Designing an antibody Fv against a peptidase C51 domain protein

The site on this target, a peptidase C51 domain-containing protein from Sphingomonadaceae, mixes hydrophobic side chains with exposed backbone and charges of both signs. A binder has to cover the greasy parts while giving the polar groups something in return for the water they lose. All the structures and binding effects described here, however reasonable they look, are computed rather than measured.

Target sequence: MTTASLAWMTYALQLIGLREVPGPGNSAVIAGWLKGLKAWWFDDATPWCGVFVGHVLQKAGFALPKHWYRAKGWLDWGRACQPAYGAVCILDRDGGGHVFFVMKVSKNFVWGVGGNQGDKVCEAKFDRARVLGFRWPATLALPTALVLIADGGGALSRNEA

Starting Fv: VH: QVQLVQSGAEVKKPGASVKVSCKASGYTFTNSLANWMRQAPGQGLEWMGWIYLSSGVTTYADKFQGRVTFTLDTSISTAYMELSRLRSDDTAVYYCARASEDIPNTVFGYWGQGTLVTVSS VL: DVVMTQSPLSLPVTLGQPASISCRSSQSLVDSLGLTFLHWYLQKPGQSPQLLIYLADSRDSGVPDRFSGSGSGTDFTLKISRVEAEDVGVYYCMQAFELPQTFGQGTKLEIK

Predicted starting complex, target first:
């Protein structure tokens, strides 16, 4: 059984490894662009997590929410859904939020691909208690909910800020 | 030192299947795509698809959809490519490839040594 | 599918002289963030391909600075400022902007 391919998840996976790197050199253009977008905010909230999700969804042909550059602005996007592969997940954090695409879930955790997770695009694990919502594209049929996996190993993300 | 080591050469008859392995060492197995390419004799490279090593999510090139299957055995850090209903024009060297650290997954920094698959009657 | 067209297909070069390889795509490889999804590989005789340049102009770790990439949109160039004996092989451009990812036909560089 193959997992269904979603266009935006294909684009998100392609971008894994993209990171913020100071100065000229390999990936300097990418790092400079991402750093510049992050710097328009002066608080601890990291705005490029919303930029990453927005970029991926725009490439896939979806309209963005009004405040796509803010993590919690994604609570207004699309429609609510159960935890599902490719859903947009919004997390609470002090001074803002975090936003990413869901890969897998367990009883207590959610894993997802997002921007500014350890200063890069990568998959990370988050406490499910922080979840404010899951969102799905308004133009598509609601997804099949993910089957829970066992609570797995690995450190919880603490540096998505 | 990152290495991708593939299984040995195979000779197959038309209609058979082949399964090529790609074992990784010196590299974190998760958070990366394993890509598969092939190169027919005297020809260029052709991308076949990928598998995401953290979850097993696959993407196949349309040309191979329905004939190719990618799988994982994470316990031995190995990705597999199985191609079924082989034809003589499937004769090629098959490569696995993965991104280097901290570069995008579309960029193939590590390549296996290649596996020659010969399909002949 | 995006078609990648390389020229020349055969490139004999005198040791120590410059070389230039062209790659053209059938559509733009630049996304809305300004990233250019064009990569260059070298396949030396009897070996697997190896990465040289990614995202049009970024050299991979360990690649000598005599290799450089340039271009944006649909027209790309790989340059070797002074060809050395170990540069012999087939050079491929690859686009990763749209699936399926596609390669150029290859440019065989030989020492004359």
């Amino acid at each position: 059984m193959t997992t269904a391919s979603l266009a935006w998840m294909t684009y998100a996976l392609q971008l894994i490894g993209l990171r913020e790197v100071p100065g000229p050199g390999n990936s300097a253009v990418i790092a400079g662009w991402l750093k510049g977008l992050k710097a328009w905010w002066f608080d601890d909230a990291t705005p490029w997590c919303g930029v990453f999700v927005g970029h991926v969804l725009q490439k896939a042909g979806f309209a963005l929410p009004k405040h796509w550059y803010r993590a919690k602005g994604w609570l207004d996007w699309g429609r609510a859904c159960q935890p599902a592969y490719g859903a947009v997940c919004i997390l609470d954090r002090d001074g803002g939020g975090h936003v990413f695409f869901v890969m897998k879930v367990s009883k207590n955790f959610v894993w997802g691909v997002g921007g500014n997770q350890g200063d890069k695009v990568c998959e990370a694990k988050f406490d499910r208690a922080r979840v404010l919502g899951f969102r799905w594209p308004a133009t598509l049929a609601l997804p099949t909910a993910l089957v829970l996996i066992a609570d797995g190993g690995g450190a919880l993300s603490r540096n998505e800020a | 030192q990152v290495q991708l080591v593939q299984s040995g050469a195979e000779v197959k008859k038309p209609g058979a299947s082949v399964k090529v392995s790609c074992k990784a060492s010196g590299y974190t197995f998760t958070n990366s795509l394993a890509n598969w390419m092939r190169q027919a004799p005297g020809q260029g490279l052709e991308w076949m698809g990928w598998i995401y090593l953290s979850s097993g999510v696959t993407t196949y090139a349309d040309k191979f959809q329905g004939r190719v299957t990618f799988t994982l055995d994470t316990s031995i850090s190995t990705a597999y490519m199985e191609l079924s209903r082989l034809r003589s024009d499937d004769t090629a060297v098959y490569y696995c490839a993965r991104a280097s650290e901290d570069i995008p997954n579309t960029v193939f920094g590590y390549w296996g040594q290649g596996t020659l698959v010969t399909v002949s009657s | 599918d995006v078609v990648m067209t390389q020229s020349p297909l055969s490139l004999p070069v005198t040791l120590g002289q410059p070389a230039s390889i062209s790659c053209r795509s059938s559509q733009s490889l630049v996304d809305s963030l300004g990233l250019t999804f064009l990569h260059w590989y070298l396949q030396k005789p009897g070996q697997s391909p190896q990465l040289l340049i990614y995202l049009a102009d970024s050299r991979d770790s360990g690649v000598p600075d005599r290799f450089s990439g340039s271009g944006s949109g649909t027209d790309f160039t790989l340059k070797i400022s002074r060809v050395e004996a170990e540069d012999v092989g087939v050079y491929y451009c690859m686009q990763a902007f749209e699936l399926p990812q596609t390669f150029g036909q290859g440019t065989k560089l030989e020492i004359k």

Numbering runs sequentially along each chain, not by an antibody scheme. Binder residues are marked heavy or light, and all others belong to the target. Each variant is compared with its parent, the best design so far.

1. Heavy N31D is paired with light Q101I. Heavy Asn31, in CDR-H1, rests against Glu123 and hydrogen-bonds to its backbone, while light Gln101 has no steady contact. The variant ranks far worse and is dropped. It cannot be placed reliably on the target. A carboxylate beside Glu123 would plausibly be repelled, though the light replacement may share the blame.

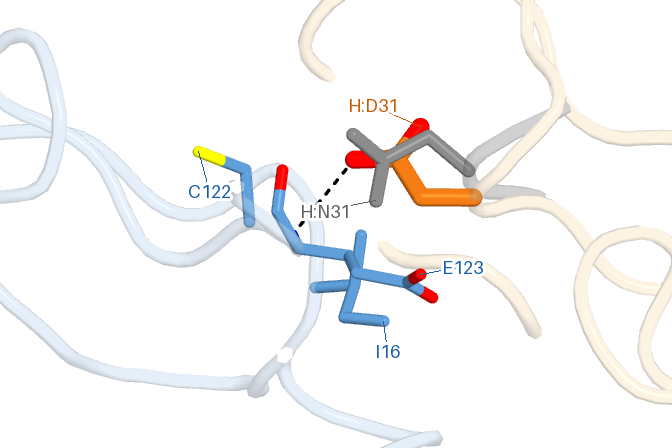
Heavy N31D near target Ile16, Cys122 and Glu123, with the old side chain gray, the new one orange and target residues blue. Each close-up shows one of several predicted models, with close polar atoms joined by dashes; the text goes by what most predictions agree on, which may be fewer bonds.

2. The replacements are heavy I103T, in CDR-H3, and light S58T, in CDR-L2. The isoleucine grazes Ile16 and Gly17, and the serine grazes Gly25 and Ser27. This variant is predicted to bind more tightly and becomes the parent. Heavy Thr103 keeps the same faint contacts, and light Thr58 has no steady partner. Heavy Pro104 settles against Leu18, but heavy Ser54 loses a hydrogen bond to Lys104, and heavy Asp102 loses its Arg19 packing and Lys120 salt bridge. These contacts do not readily explain the gain.

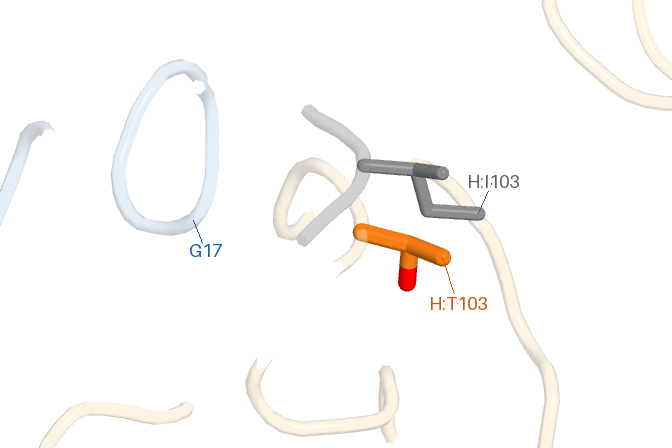
Heavy I103T beside target Gly17.

3. Heavy D102L and T103K come with light G34H and L55N. Heavy Asp102 brushes Gly17 and Arg19, heavy Thr103 brushes Ile16 and Gly17, light Leu55 just reaches Asn26, and light Gly34 has no regular partner. The ranking is about the same, so the parent stays. Light His34 now lies against Ala28 and Gly32, while the other new side chains touch little or nothing. Heavy Thr59 also meets Thr10, and light Gln101 hydrogen-bonds to Gln14. Perhaps these additions only offset what is lost.

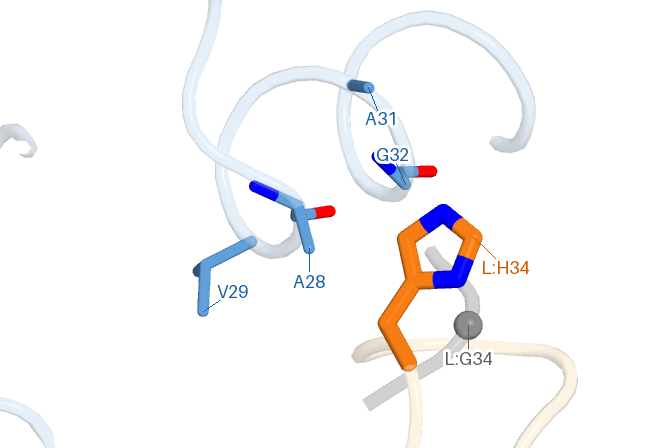
Light G34H with target Ala28, Val29, Ala31 and Gly32.

4. This variant combines heavy T58S, P104L and T106I with light F37K. Heavy Thr58 skims Ser5, heavy Pro104 contacts Leu18, heavy Thr106 contacts Gln14, and light Phe37 covers Leu15. It is predicted to bind more weakly and is set aside. Heavy Leu104 adds Gly17 and the other heavy replacements keep their partners, but light Lys37 leaves Leu15, and heavy Asn105 loses its backbone bond and packing with Gln14. Uncovering a leucine or shifting CDR-H3 could each account for the cost.

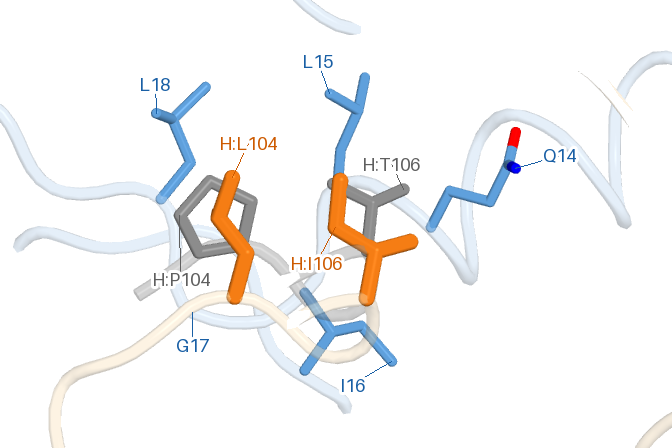
Heavy P104L and T106I along the target stretch from Gln14 to Leu18.

5. Both replacements lie in CDR-H3: heavy E101Y and T103L. Heavy Glu101 forms a salt bridge with Lys120, whereas heavy Thr103 only skirts Ile16 and Gly17. The pair ranks far worse, and the parent stands. No trustworthy complex emerges. Losing the charge pair is the likelier cause, since heavy position 103 has already held isoleucine, threonine and lysine in modelled complexes.

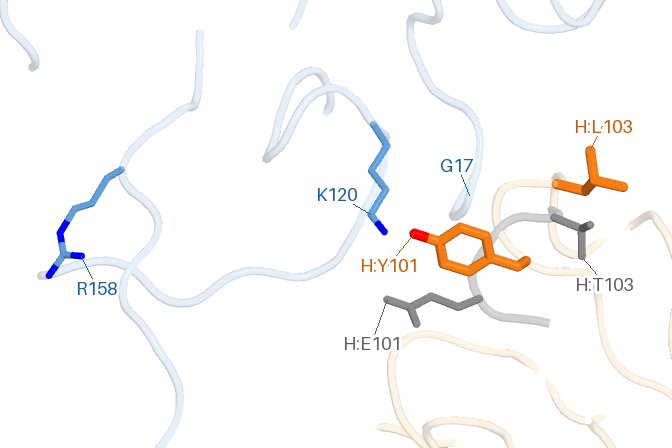
Heavy E101Y and T103L with target Gly17, Lys120 and Arg158.

6. Heavy S54F, in CDR-H2, accompanies light S32N, in CDR-L1. Heavy Ser54 hydrogen-bonds to Glu123, and light Ser32 lightly touches Gly36 and Gln58. The variant is predicted to bind far worse and is discarded. Heavy Phe54 spreads across Met103, Lys104, Trp111 and Glu123 and makes a backbone hydrogen bond to Lys104. However, the serine's bond is gone, heavy Tyr52 no longer packs against Glu123, and light Asn32 has no lasting contact. The ring probably crowds a carboxylate while depriving it of a polar partner.

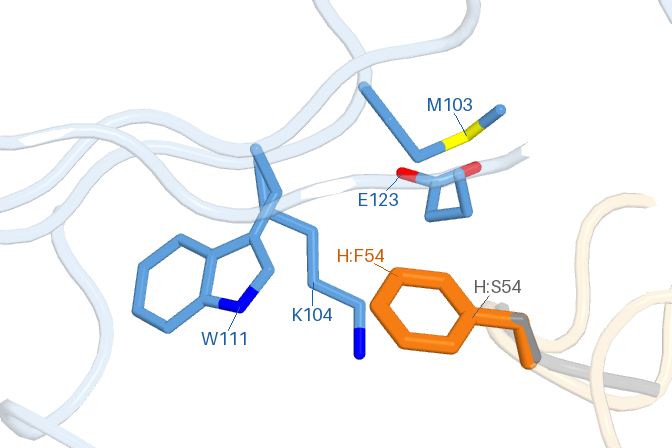
Heavy S54F among target Met103, Lys104, Trp111 and Glu123.

7. Next come heavy Y52D and light L35I. Heavy Tyr52 lies against Leu13, Ile16, Met103 and Glu123 and hydrogen-bonds to that glutamate; light Leu35 touches Val29. The result ranks far worse, and neither replacement is kept. Light Ile35 still meets Val29, but heavy Asp52 retains only Leu13. The damage most likely comes from stripping a hydrophobic patch of its aromatic cover and putting an acid near Glu123.

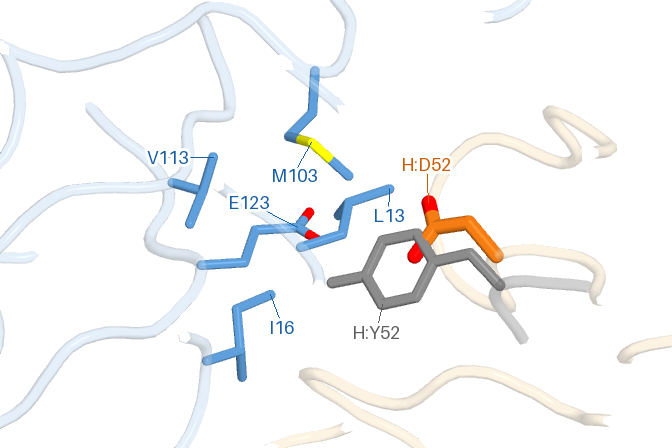
Heavy Y52D with target Leu13, Ile16, Met103 and Glu123.

8. Heavy F29S, N31Q and D102G join light L33F. Heavy Phe29 has no steady contact, heavy Asn31 holds Glu123, heavy Asp102 grazes Gly17 and Arg19, and light Leu33 sits against Gly32, Trp33, Gly36 and His55. Predicted binding is essentially unchanged, and the parent is retained. Heavy Gln31 preserves the bond to the Glu123 backbone and adds Cys122, while light Phe33 gives up Gly36. Packing also lapses between heavy Leu33 and Leu13 and between heavy Tyr52 and Glu123. Small gains and losses may cancel.

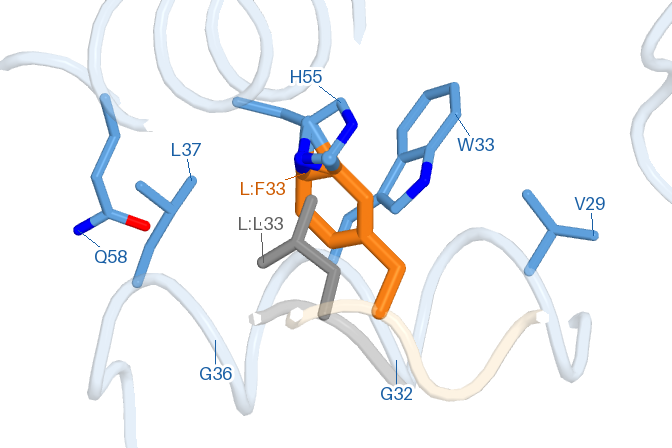
Light L33F near target Gly32, Trp33, Gly36 and His55.

9. Heavy A99K, in CDR-H3, is tried with light Q101F, in CDR-L3. The alanine has no consistent contact, and the glutamine only just reaches Gln14. This variant ranks better and takes over as parent. Light Phe101 presses against Gln14, and heavy Lys99 brushes Ile16 and Gly17. Heavy Trp50 gains Leu13 and a hydrogen bond to Gln14, heavy Leu33 moves from Leu13 to Gln14, and light Leu99 lets go of Thr10. A snugger enclosure for Gln14 is the likely benefit, although neither replacement is tested alone.

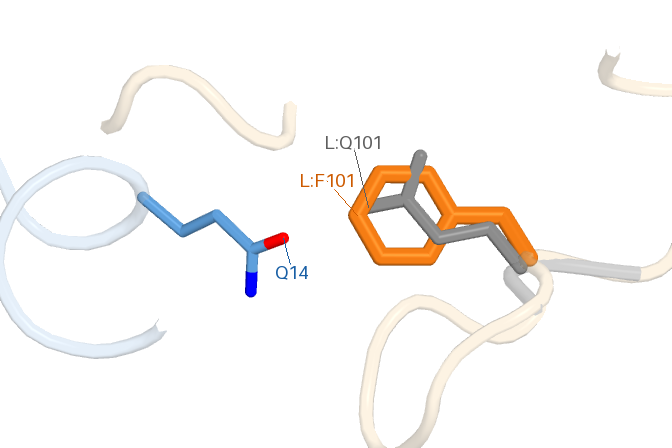
Light Q101F beside target Gln14.

10. Here heavy T106L is combined with light L33F. Heavy Thr106 abuts Gln14, and light Leu33 contacts Trp33, Leu37 and His55. The variant is predicted to bind far more weakly and goes no further. Its placement is too uncertain to read contacts from. Because light L33F is tolerated in variant 8, suspicion falls on the shape of leucine beside Gln14, though the parent has changed since then.

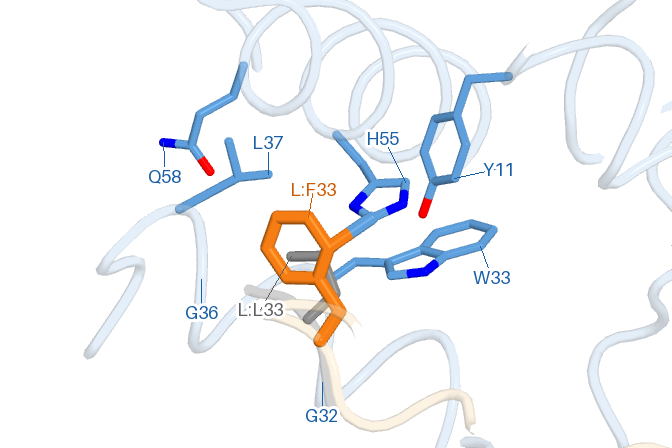
Light L33F with target Trp33, Leu37, His55 and their neighbours.

11. The heavy chain receives N31Q, S54R, D102G and T106I. Heavy Asn31 contacts Cys122 and Glu123, heavy Ser54 hydrogen-bonds to Glu123, heavy Asp102 skims Gly17 and Arg19, and heavy Thr106 meets Gln14. The combination is predicted to bind better and is the new parent. Heavy Arg54 forms a salt bridge with Glu123, despite lying close to the positive Lys104. Heavy Gln31 keeps the backbone bond to Glu123, heavy Gly102 grazes Gly17, and heavy Ile106 stays on Gln14. The salt bridge is an attractive explanation, but it is not isolated. Isoleucine, beta-branched like threonine, may fit where leucine does not.

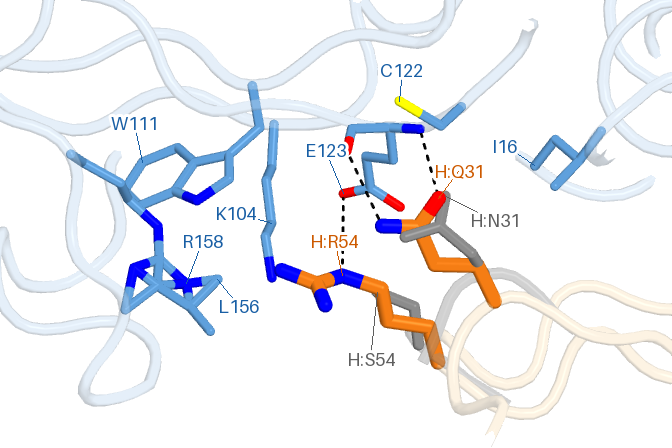
Heavy N31Q and S54R near target Lys104, Trp111, Cys122 and Glu123.

12. Heavy N105Y is paired with light F97Y. Heavy Asn105 hydrogen-bonds to the Leu13 backbone and pairs its own backbone with those of Gln14 and Ile16; light Phe97 bonds to Lys59 through its backbone. The variant ranks far worse, leaving the parent in place. No dependable binding mode is found. Tyrosine probably cannot fit where the small amide approaches the target's main chain, whereas the light-chain bond should depend less on the side chain.

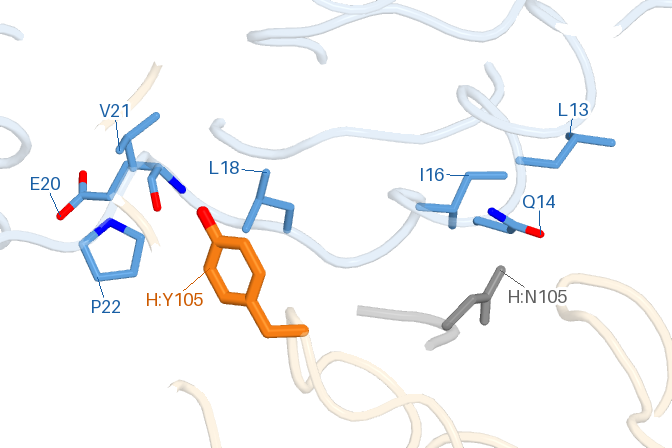
Heavy N105Y, laid onto the parent's pose, with target Leu13, Gln14, Ile16 and Leu18.

13. The replacements are heavy A34S and light F37L. Heavy Ala34 has no steady contact, and light Phe37 rests on Leu15. The variant ranks about level with the parent and is not adopted. Neither new side chain engages the target consistently, and light Asp31 loses its hydrogen bond to His55. Those contacts appear dispensable, which suggests that uncovering Leu15 does not alone explain variant 4.

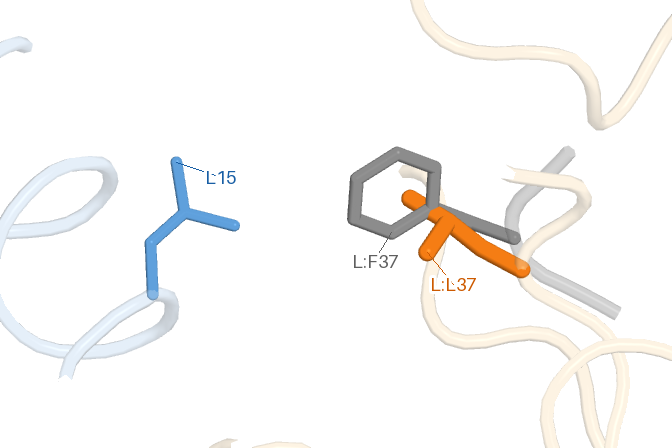
Light F37L beside target Leu15.

14. CDR-H2 takes heavy Y52W and T58V. Heavy Tyr52 covers Leu13, Ile16 and Met103 and hydrogen-bonds to Glu123, while heavy Thr58 has no persistent contact. The pair is predicted to bind far worse and is dropped. The modelled complex is unreliable, but the indole may be too bulky, and it lacks the hydroxyl that suits Glu123. Together with variant 7, this points to a preference for tyrosine, although both variants carry a second replacement.

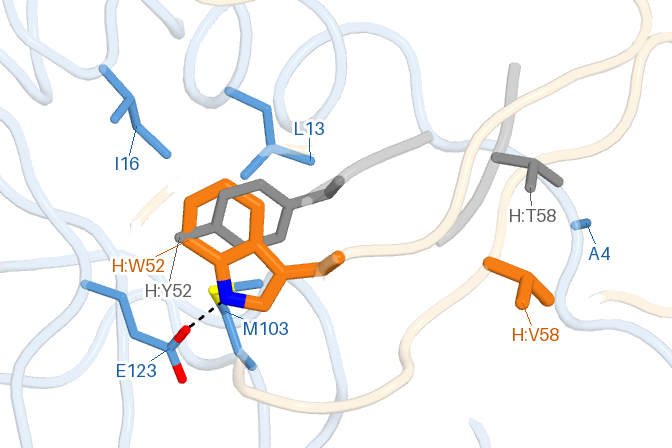
Heavy Y52W and T58V with target Ala4, Leu13, Ile16, Met103 and Glu123.

The best design is variant 11, which ranks far better than the start and has a confidently predicted interface. It carries heavy N31Q, S54R, A99K, D102G, I103T and T106I, with light S58T and Q101F.

Final Fv: VH: QVQLVQSGAEVKKPGASVKVSCKASGYTFTQSLANWMRQAPGQGLEWMGWIYLRSGVTTYADKFQGRVTFTLDTSISTAYMELSRLRSDDTAVYYCARKSEGTPNIVFGYWGQGTLVTVSS VL: DVVMTQSPLSLPVTLGQPASISCRSSQSLVDSLGLTFLHWYLQKPGQSPQLLIYLADTRDSGVPDRFSGSGSGTDFTLKISRVEAEDVGVYYCMQAFELPFTFGQGTKLEIK

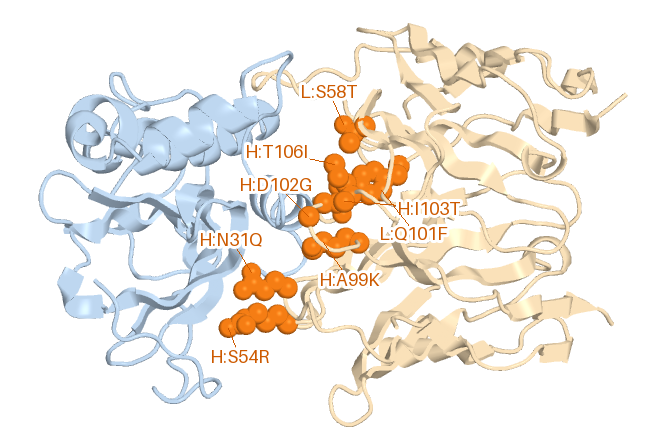
The whole final complex, with the target pale blue, the binder pale orange and side chains that differ from the start as orange spheres.

The predictions favor a binder that grips the stretch from Leu13 to Ile16 and satisfies Glu123. Along that stretch, they favor a small amide at heavy 105 for backbone hydrogen bonding, with Gln14 enclosed by heavy Trp50, heavy Leu33, an aromatic ring at light 101 and a beta-branched residue at heavy 106. Heavy Tyr52 links the hydrophobic patch to Glu123, which is best served by a neutral amide at heavy 31 and a hydrogen-bond donor such as arginine or serine at heavy 54. Heavy Glu101 seems worth keeping, while heavy 102 and the CDR-L1 edge appear more forgiving.

With the caveat that every replacement is tested in company, the predictions argue against acids near Glu123, phenylalanine at heavy 54, leucine at heavy 106, and larger side chains at heavy 52 or 105. Extra contact area is not expected to help if it leaves a polar group without its partner.